# A minibinder at the sheet and loops of S-adenosylmethionine decarboxylase

The target was a bacterial S-adenosylmethionine decarboxylase, an enzyme of polyamine biosynthesis. Its site was a stretch of β-sheet bearing aliphatic and aromatic side chains, together with the neighbouring loops. A 76-residue minibinder faced it mainly with its second and third helices.

Target sequence: MSTAVNTFQLDTFEMLMPGSEGTDQPWGWHLVLNLYDCDPERIRSAEVIRRYVIELCDLIEMKRFGEPIIVDFGEDPRVSGYSLVQLIETSNITGHFANQSNAAYIDIFSCKKFDPEKAAIFTIETFGAGKAKGTFFNRE

Starting binder sequence: GFFDDLMNLETYEEYLKEFIAEAEEYLEHHTKNAEAVRTALAQAREVLDNGVEKYSPRKRYGLQFMITLIRRLIRQ

Folding the sequences together gives this model.
Amino acid sequence: MSTAVNTFQLDTFEMLMPGSEGTDQPWGWHLVLNLYDCDPERIRSAEVIRRYVIELCDLIEMKRFGEPIIVDFGEDPRVSGYSLVQLIETSNITGHFANQSNAAYIDIFSCKKFDPEKAAIFTIETFGAGKAKGTFFNRE
Amino acid sequence: GFFDDLMNLETYEEYLKEFIAEAEEYLEHHTKNAEAVRTALAQAREVLDNGVEKYSPRKRYGLQFMITLIRRLIRQ
């Protein structure tokens, strides 16, 4: 959504949502987000990533278990960048922020249901993605 | 399945103790990723101090996953 954001413009956002088939009480819910053309300064900032996951958890009402872990994989340039692990009471949130491609790969997994569109929009806006793809599915 | 990687409680306690020793040694000699290592170290210590049996299998597995990531960095 390309609306009044000064630091980026979102060209495309695709979200695959499974139907309502199966049980109404799955084991969990999983949102996978691929962000492309991210703001290079934001994805290279541990402070931005830390604030992101704390605010995300508040937004989707997930209780954190411990503090965010942010690890710098700086040795292999093909995969160099920060990785994020935030344990939550109901599972975890992980991410990898790729320096070379300005891409981000984020997983939000919880046995408590959350709003995937809200989570995706917040994530996209936080990192200034120009293109994003999301998949939201049940874990049985 | 999902919990096939869970250790029994005694093995899990030893896993945490081994990690704590590795993390302490790492922090004496390295600054890279020190905040992440200290955070994981603090959480491992808290779990041991409180008693590992007081944590659900999901929480123990989550902490094990996080520690495995950090151990990979420490050992490189």

All structures were predicted, and each outcome came from comparing computed interfaces, with nothing measured. Every step made one mutation in the best design so far and was judged against that design.

## The start of helix 3 and the target's loops

The first step, Arg58→His, left computed binding about the same. Early in helix 3, the arginine had rested against target Trp27 and Thr90. Histidine touched Trp27, Ser91 and Cys111 and hydrogen-bonded to the Trp27 backbone, but binder Asn33 lost its hold on target Val71 and Asp72. These changes may have cancelled out, and arginine stayed.

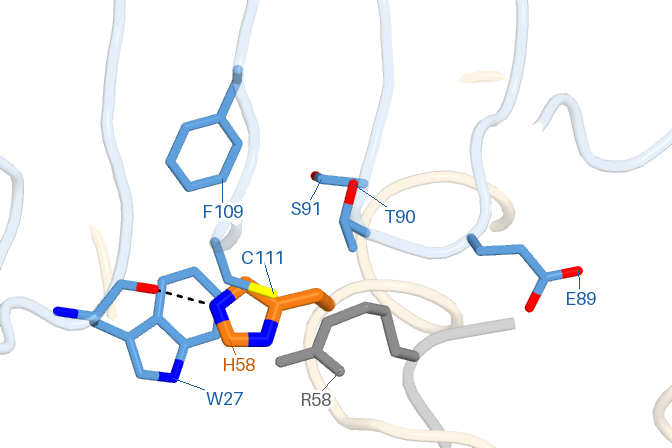
Arg58→His near target Trp27, Thr90, Ser91 and Cys111, with the old side chain gray, the new one orange and target residues blue. Dashes in these pictures mark polar contacts in a single prediction; the text follows the consensus of the predictions, so the two can differ.

Lys59→Leu brought a predicted gain and was carried forward. At this next position along the helix, lysine had touched target Phe65 and formed a salt bridge with Glu89; leucine lay against both without the charge. Binder Gln43 and Glu46 also reached target Phe65, and Gln43 bonded to the Glu67 backbone, although binder Asn33 lost its contacts. Nonpolar packing around the ring was apparently worth more than the ion pair.

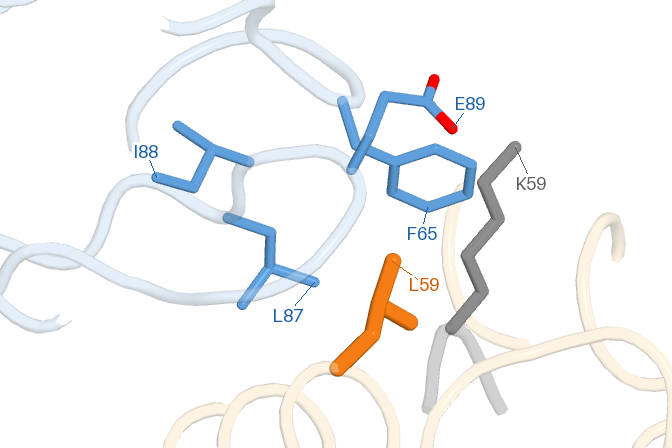
Lys59→Leu beside target Phe65, Leu87 and Glu89.

## Helix 3 along the sheet and its borders

Arg72→Lys made no appreciable difference to predicted binding and was not kept. Arginine, late in helix 3, had leaned on target Phe73, whereas lysine found no lasting partner. Either that contact mattered little, or a new one between binder Gln76 and target Glu75 made up for it.

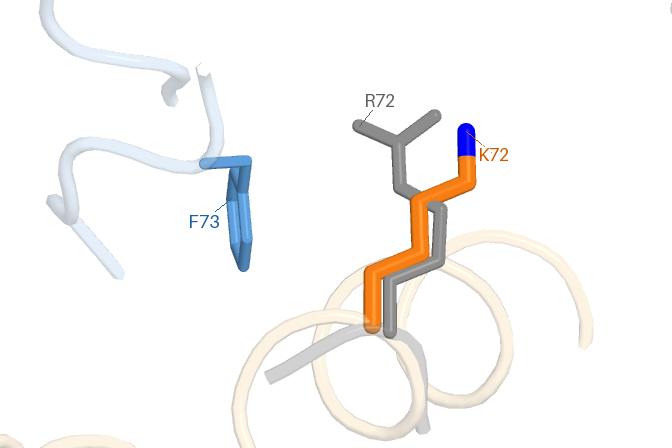
Arg72→Lys beside target Phe73.

With Leu63→Lys, computed binding fell steeply, and leucine was retained. It had met target Leu87 from the middle of helix 3, and the mutant could not be placed reliably on the target. A likely cause was the cost of taking a charged group out of water and setting it against hydrocarbon.

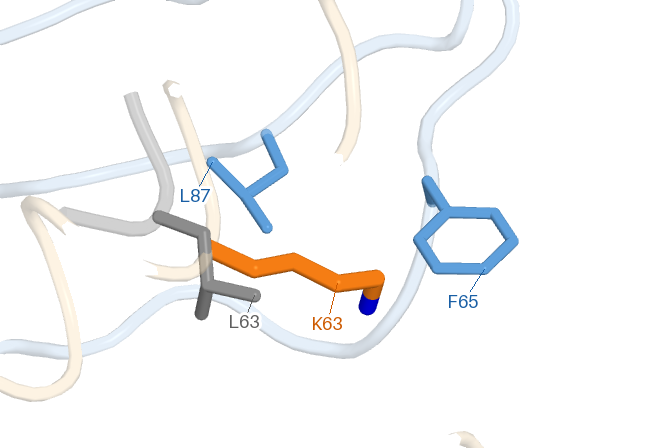
Leu63→Lys with target Phe65 and Leu87.

Met66→Tyr caused a large predicted loss and was discarded. One turn further along, methionine had fitted against target Ile69, Val85 and Leu87. No dependable complex emerged with tyrosine, whose rigid ring and polar hydroxyl probably could not follow this aliphatic surface as a flexible chain did.

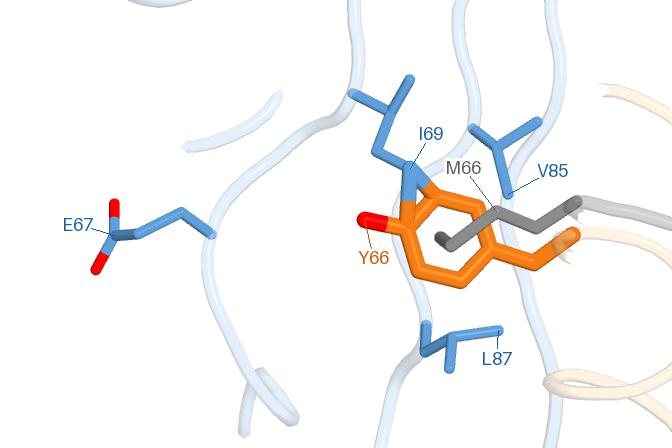
Met66→Tyr among target Ile69, Val85 and Leu87.

After Leu59→Phe, the design was predicted to bind about as tightly as before, so leucine remained. The ring touched the same target residues, Phe65 and Glu89. The position seemed to reward nonpolar character, with nothing extra for size or aromaticity.

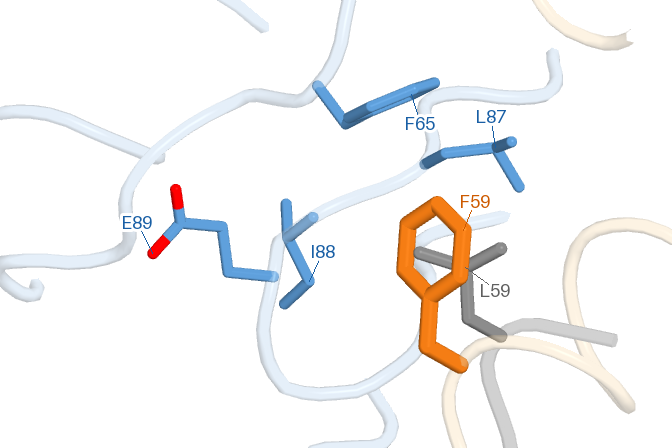
Leu59→Phe beside target Phe65, Leu87 and Glu89.

Computed binding held level with Leu69→Met, which was not adopted. Leucine had touched target Phe73 from the later part of helix 3, and methionine also reached target Ile69 and Val85. The wider contact brought no advantage, perhaps because a more flexible chain costs more to hold still.

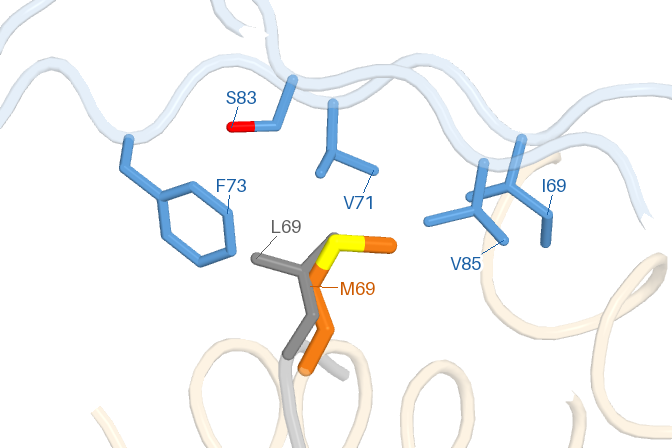
Leu69→Met facing target Ile69, Phe73 and Val85.

The binder mutation Phe65→Ile gave a large predicted gain and entered the best design so far. In mid-helix, the ring had pressed on target Val85 and Thr94, while isoleucine only grazed Asn92 and Thr94. Binder Asn33 regained target Val71 and Asp72, including a hydrogen bond to the latter's backbone, though some contacts along helix 3 lapsed. The local contacts did not explain the gain; possibly the bulky ring had kept the binder from settling.

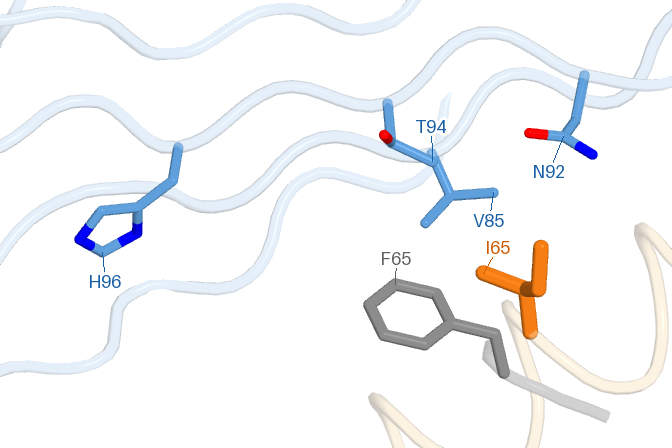
Binder Phe65→Ile opposite target Val85, Asn92, Thr94 and His96.

The Leu69→Asn variant was predicted to bind far more weakly and was dropped. Leucine by then lay against target Val71, Phe73 and Ser83, and with asparagine the binder's placement became uncertain. An amide of similar size presumably found too few hydrogen-bond partners on this mostly nonpolar patch.

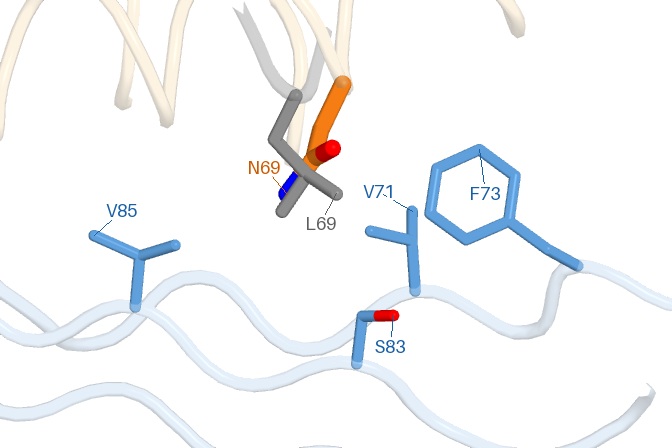
Leu69→Asn facing target Val71, Phe73, Ser83 and Val85.

Leu73→Ile was neutral for predicted binding and was set aside. Near the end of helix 3, both isomers touched target Val71 and Phe73, suggesting that this patch tolerated a shift in branching.

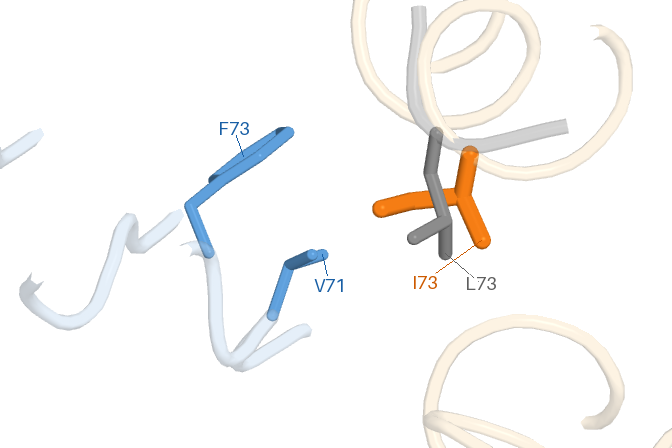
Leu73→Ile beside target Val71 and Phe73.

## The target's Trp27 and Phe65 regions

Arg58→Lys produced neither a clear gain nor a clear loss in computed binding, and arginine stayed. In this design it hydrogen-bonded to the backbones of target Pro26 and Trp27 and touched Trp27, Ser91 and Cys111. Lysine preserved only the interactions with Trp27 and Cys111, which appeared sufficient to match it.

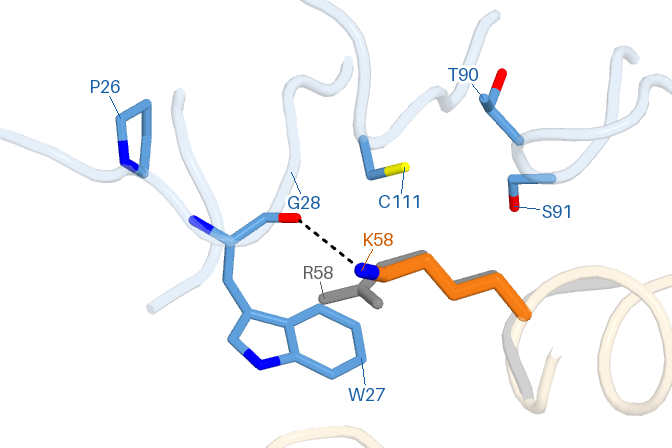
Arg58→Lys near target Pro26, Trp27, Ser91 and Cys111.

Gln43→Phe sent computed binding sharply down and was rejected. From helix 2, glutamine had touched target Phe65 and hydrogen-bonded to the Glu67 backbone. The new ring reached target Phe65, Gly66 and Leu87 but could not make that bond, and binder Glu46 and Val47 parted from target Phe65. Added nonpolar surface seemingly could not repay the lost bond and the disturbed neighbours.

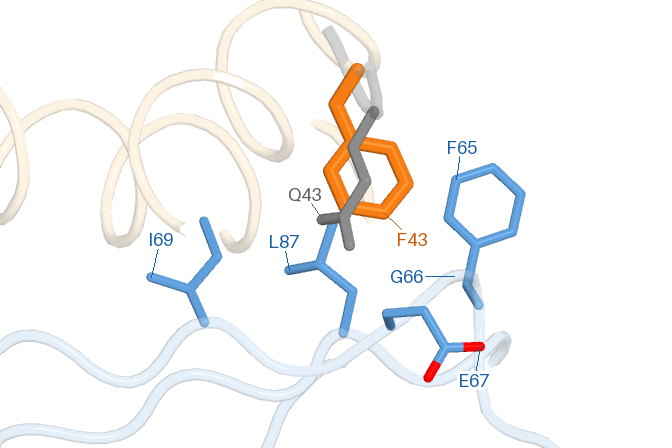
Gln43→Phe among target Phe65, Gly66, Glu67 and Leu87.

Arg58→His, now made alongside binder Leu59 and Ile65, raised computed binding and was carried forward. Histidine gave up the bond to target Pro26 but kept the one to Trp27, adding contact with Thr90 and a backbone hydrogen bond to Ser91. Nearby, binder Ser56 bonded to the target Glu89 backbone. Since the same mutation had been neutral in the starting design, its value probably depended on how the intervening mutations had seated the helix.

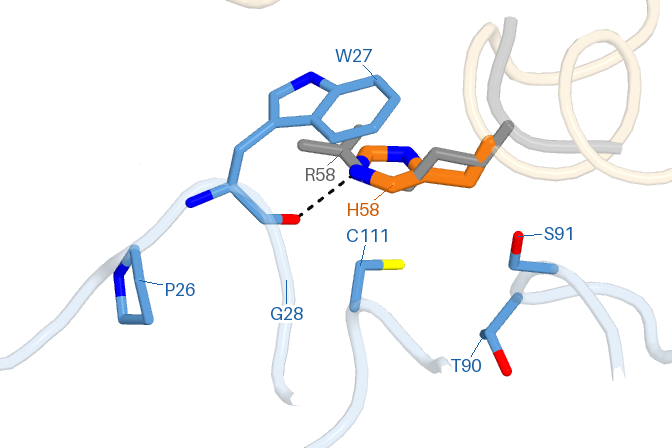
Arg58→His near target Pro26, Trp27, Thr90, Ser91 and Cys111.

## The end of helix 3 and target Phe73

A large predicted loss followed Leu69→Tyr, so leucine was kept. It had spanned target Phe73, Ser83 and Val85, whereas tyrosine held only Val85, and new contacts elsewhere did not compensate. Taken with methionine and asparagine, this suggested a need for a nonpolar chain of moderate size.

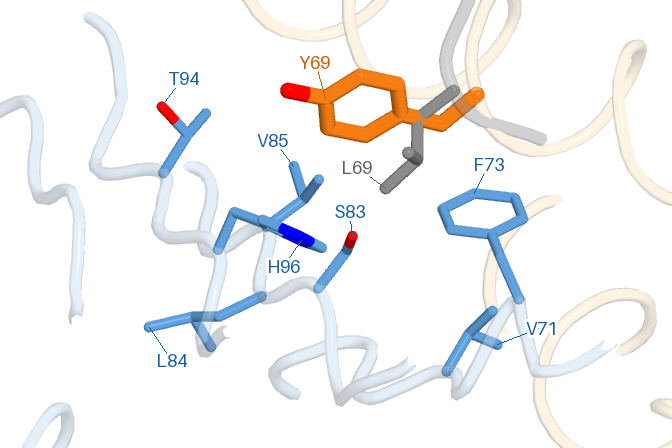
Leu69→Tyr facing target Phe73, Ser83 and Val85.

With Leu73→Val, the binder was predicted to bind more tightly and became the best design so far. Valine touched target Val71 and Phe73 just as leucine had, so the contacts offered no explanation. Because isoleucine, also β-branched, had been neutral, smaller size may have mattered more than branching.

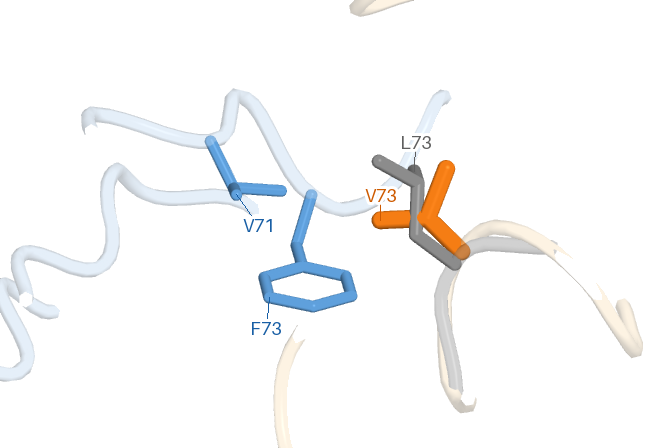
Leu73→Val beside target Val71 and Phe73.

## Helix 2 and the binder's amino terminus

Glu46→Asn scarcely moved computed binding and was not taken up. The glutamate in helix 2 had rested on target Phe65; the shorter asparagine only brushed it, and binder Gln43 also slipped off that ring. These particular contacts appeared to contribute little.

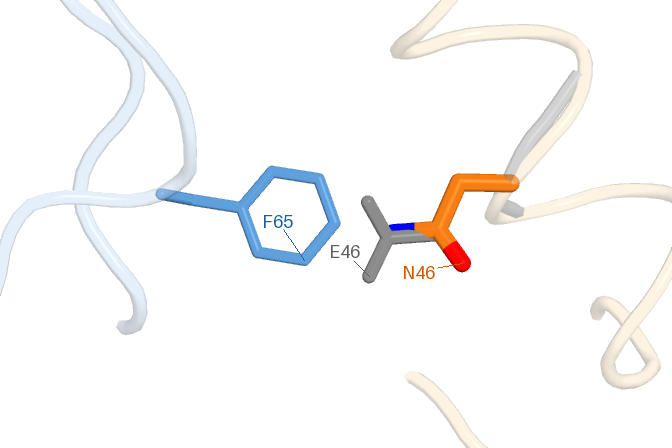
Glu46→Asn beside target Phe65.

Predicted binding was essentially unchanged by Phe2→Leu, and phenylalanine remained. From the amino-terminal loop it had touched target Trp27, while leucine made no persistent contact. That aromatic pairing was therefore probably dispensable.

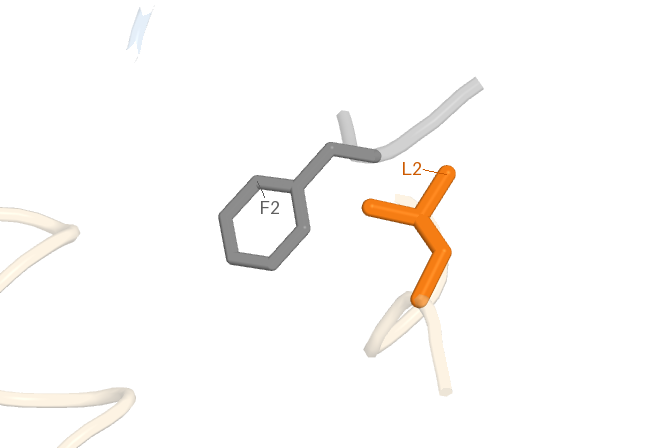
Phe2→Leu, with the old binder laid onto the new pose and no target residue close enough to be drawn.

## The interface as a whole

The best design overall carried Arg58→His/Lys59→Leu/Phe65→Ile/Leu73→Val. It was predicted to bind far more tightly than the starting design, and its interface was modelled with confidence.

Final binder sequence: GFFDDLMNLETYEEYLKEFIAEAEEYLEHHTKNAEAVRTALAQAREVLDNGVEKYSPHLRYGLQIMITLIRRVIRQ

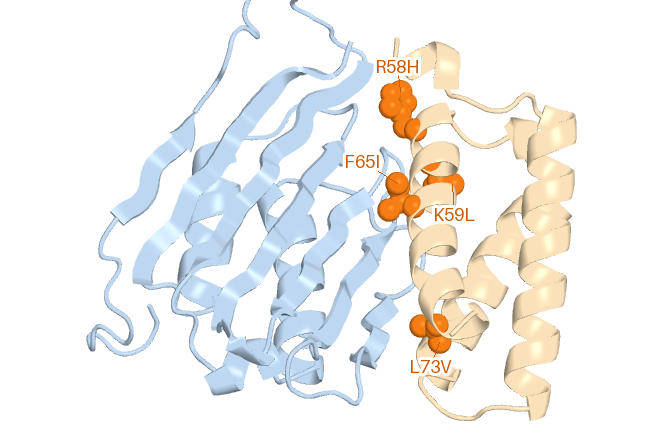
The final complex, with the target pale blue, the binder pale orange and the side chains that differ from the start as orange spheres.

The predictions favored a nonpolar face on helix 3, with binder Leu63, Met66 and Leu69 covering target Ile69, Phe73, Val85 and Leu87; methionine also served at binder position 69. Around that core they preferred leucine or phenylalanine at 59, isoleucine over phenylalanine at 65, and a small valine at 73. Toward the target's loops they favored polar residues able to bond to its backbone: Gln43 and, once Leu59 and Ile65 were present, His58.

Binder positions 2, 46 and 72 tolerated the substitutions tried. The changes to avoid, according to the predictions, were a charged lysine at 63, a bulky tyrosine at 66 or 69, a polar asparagine at 69, and a phenylalanine in place of the hydrogen-bonding glutamine at 43.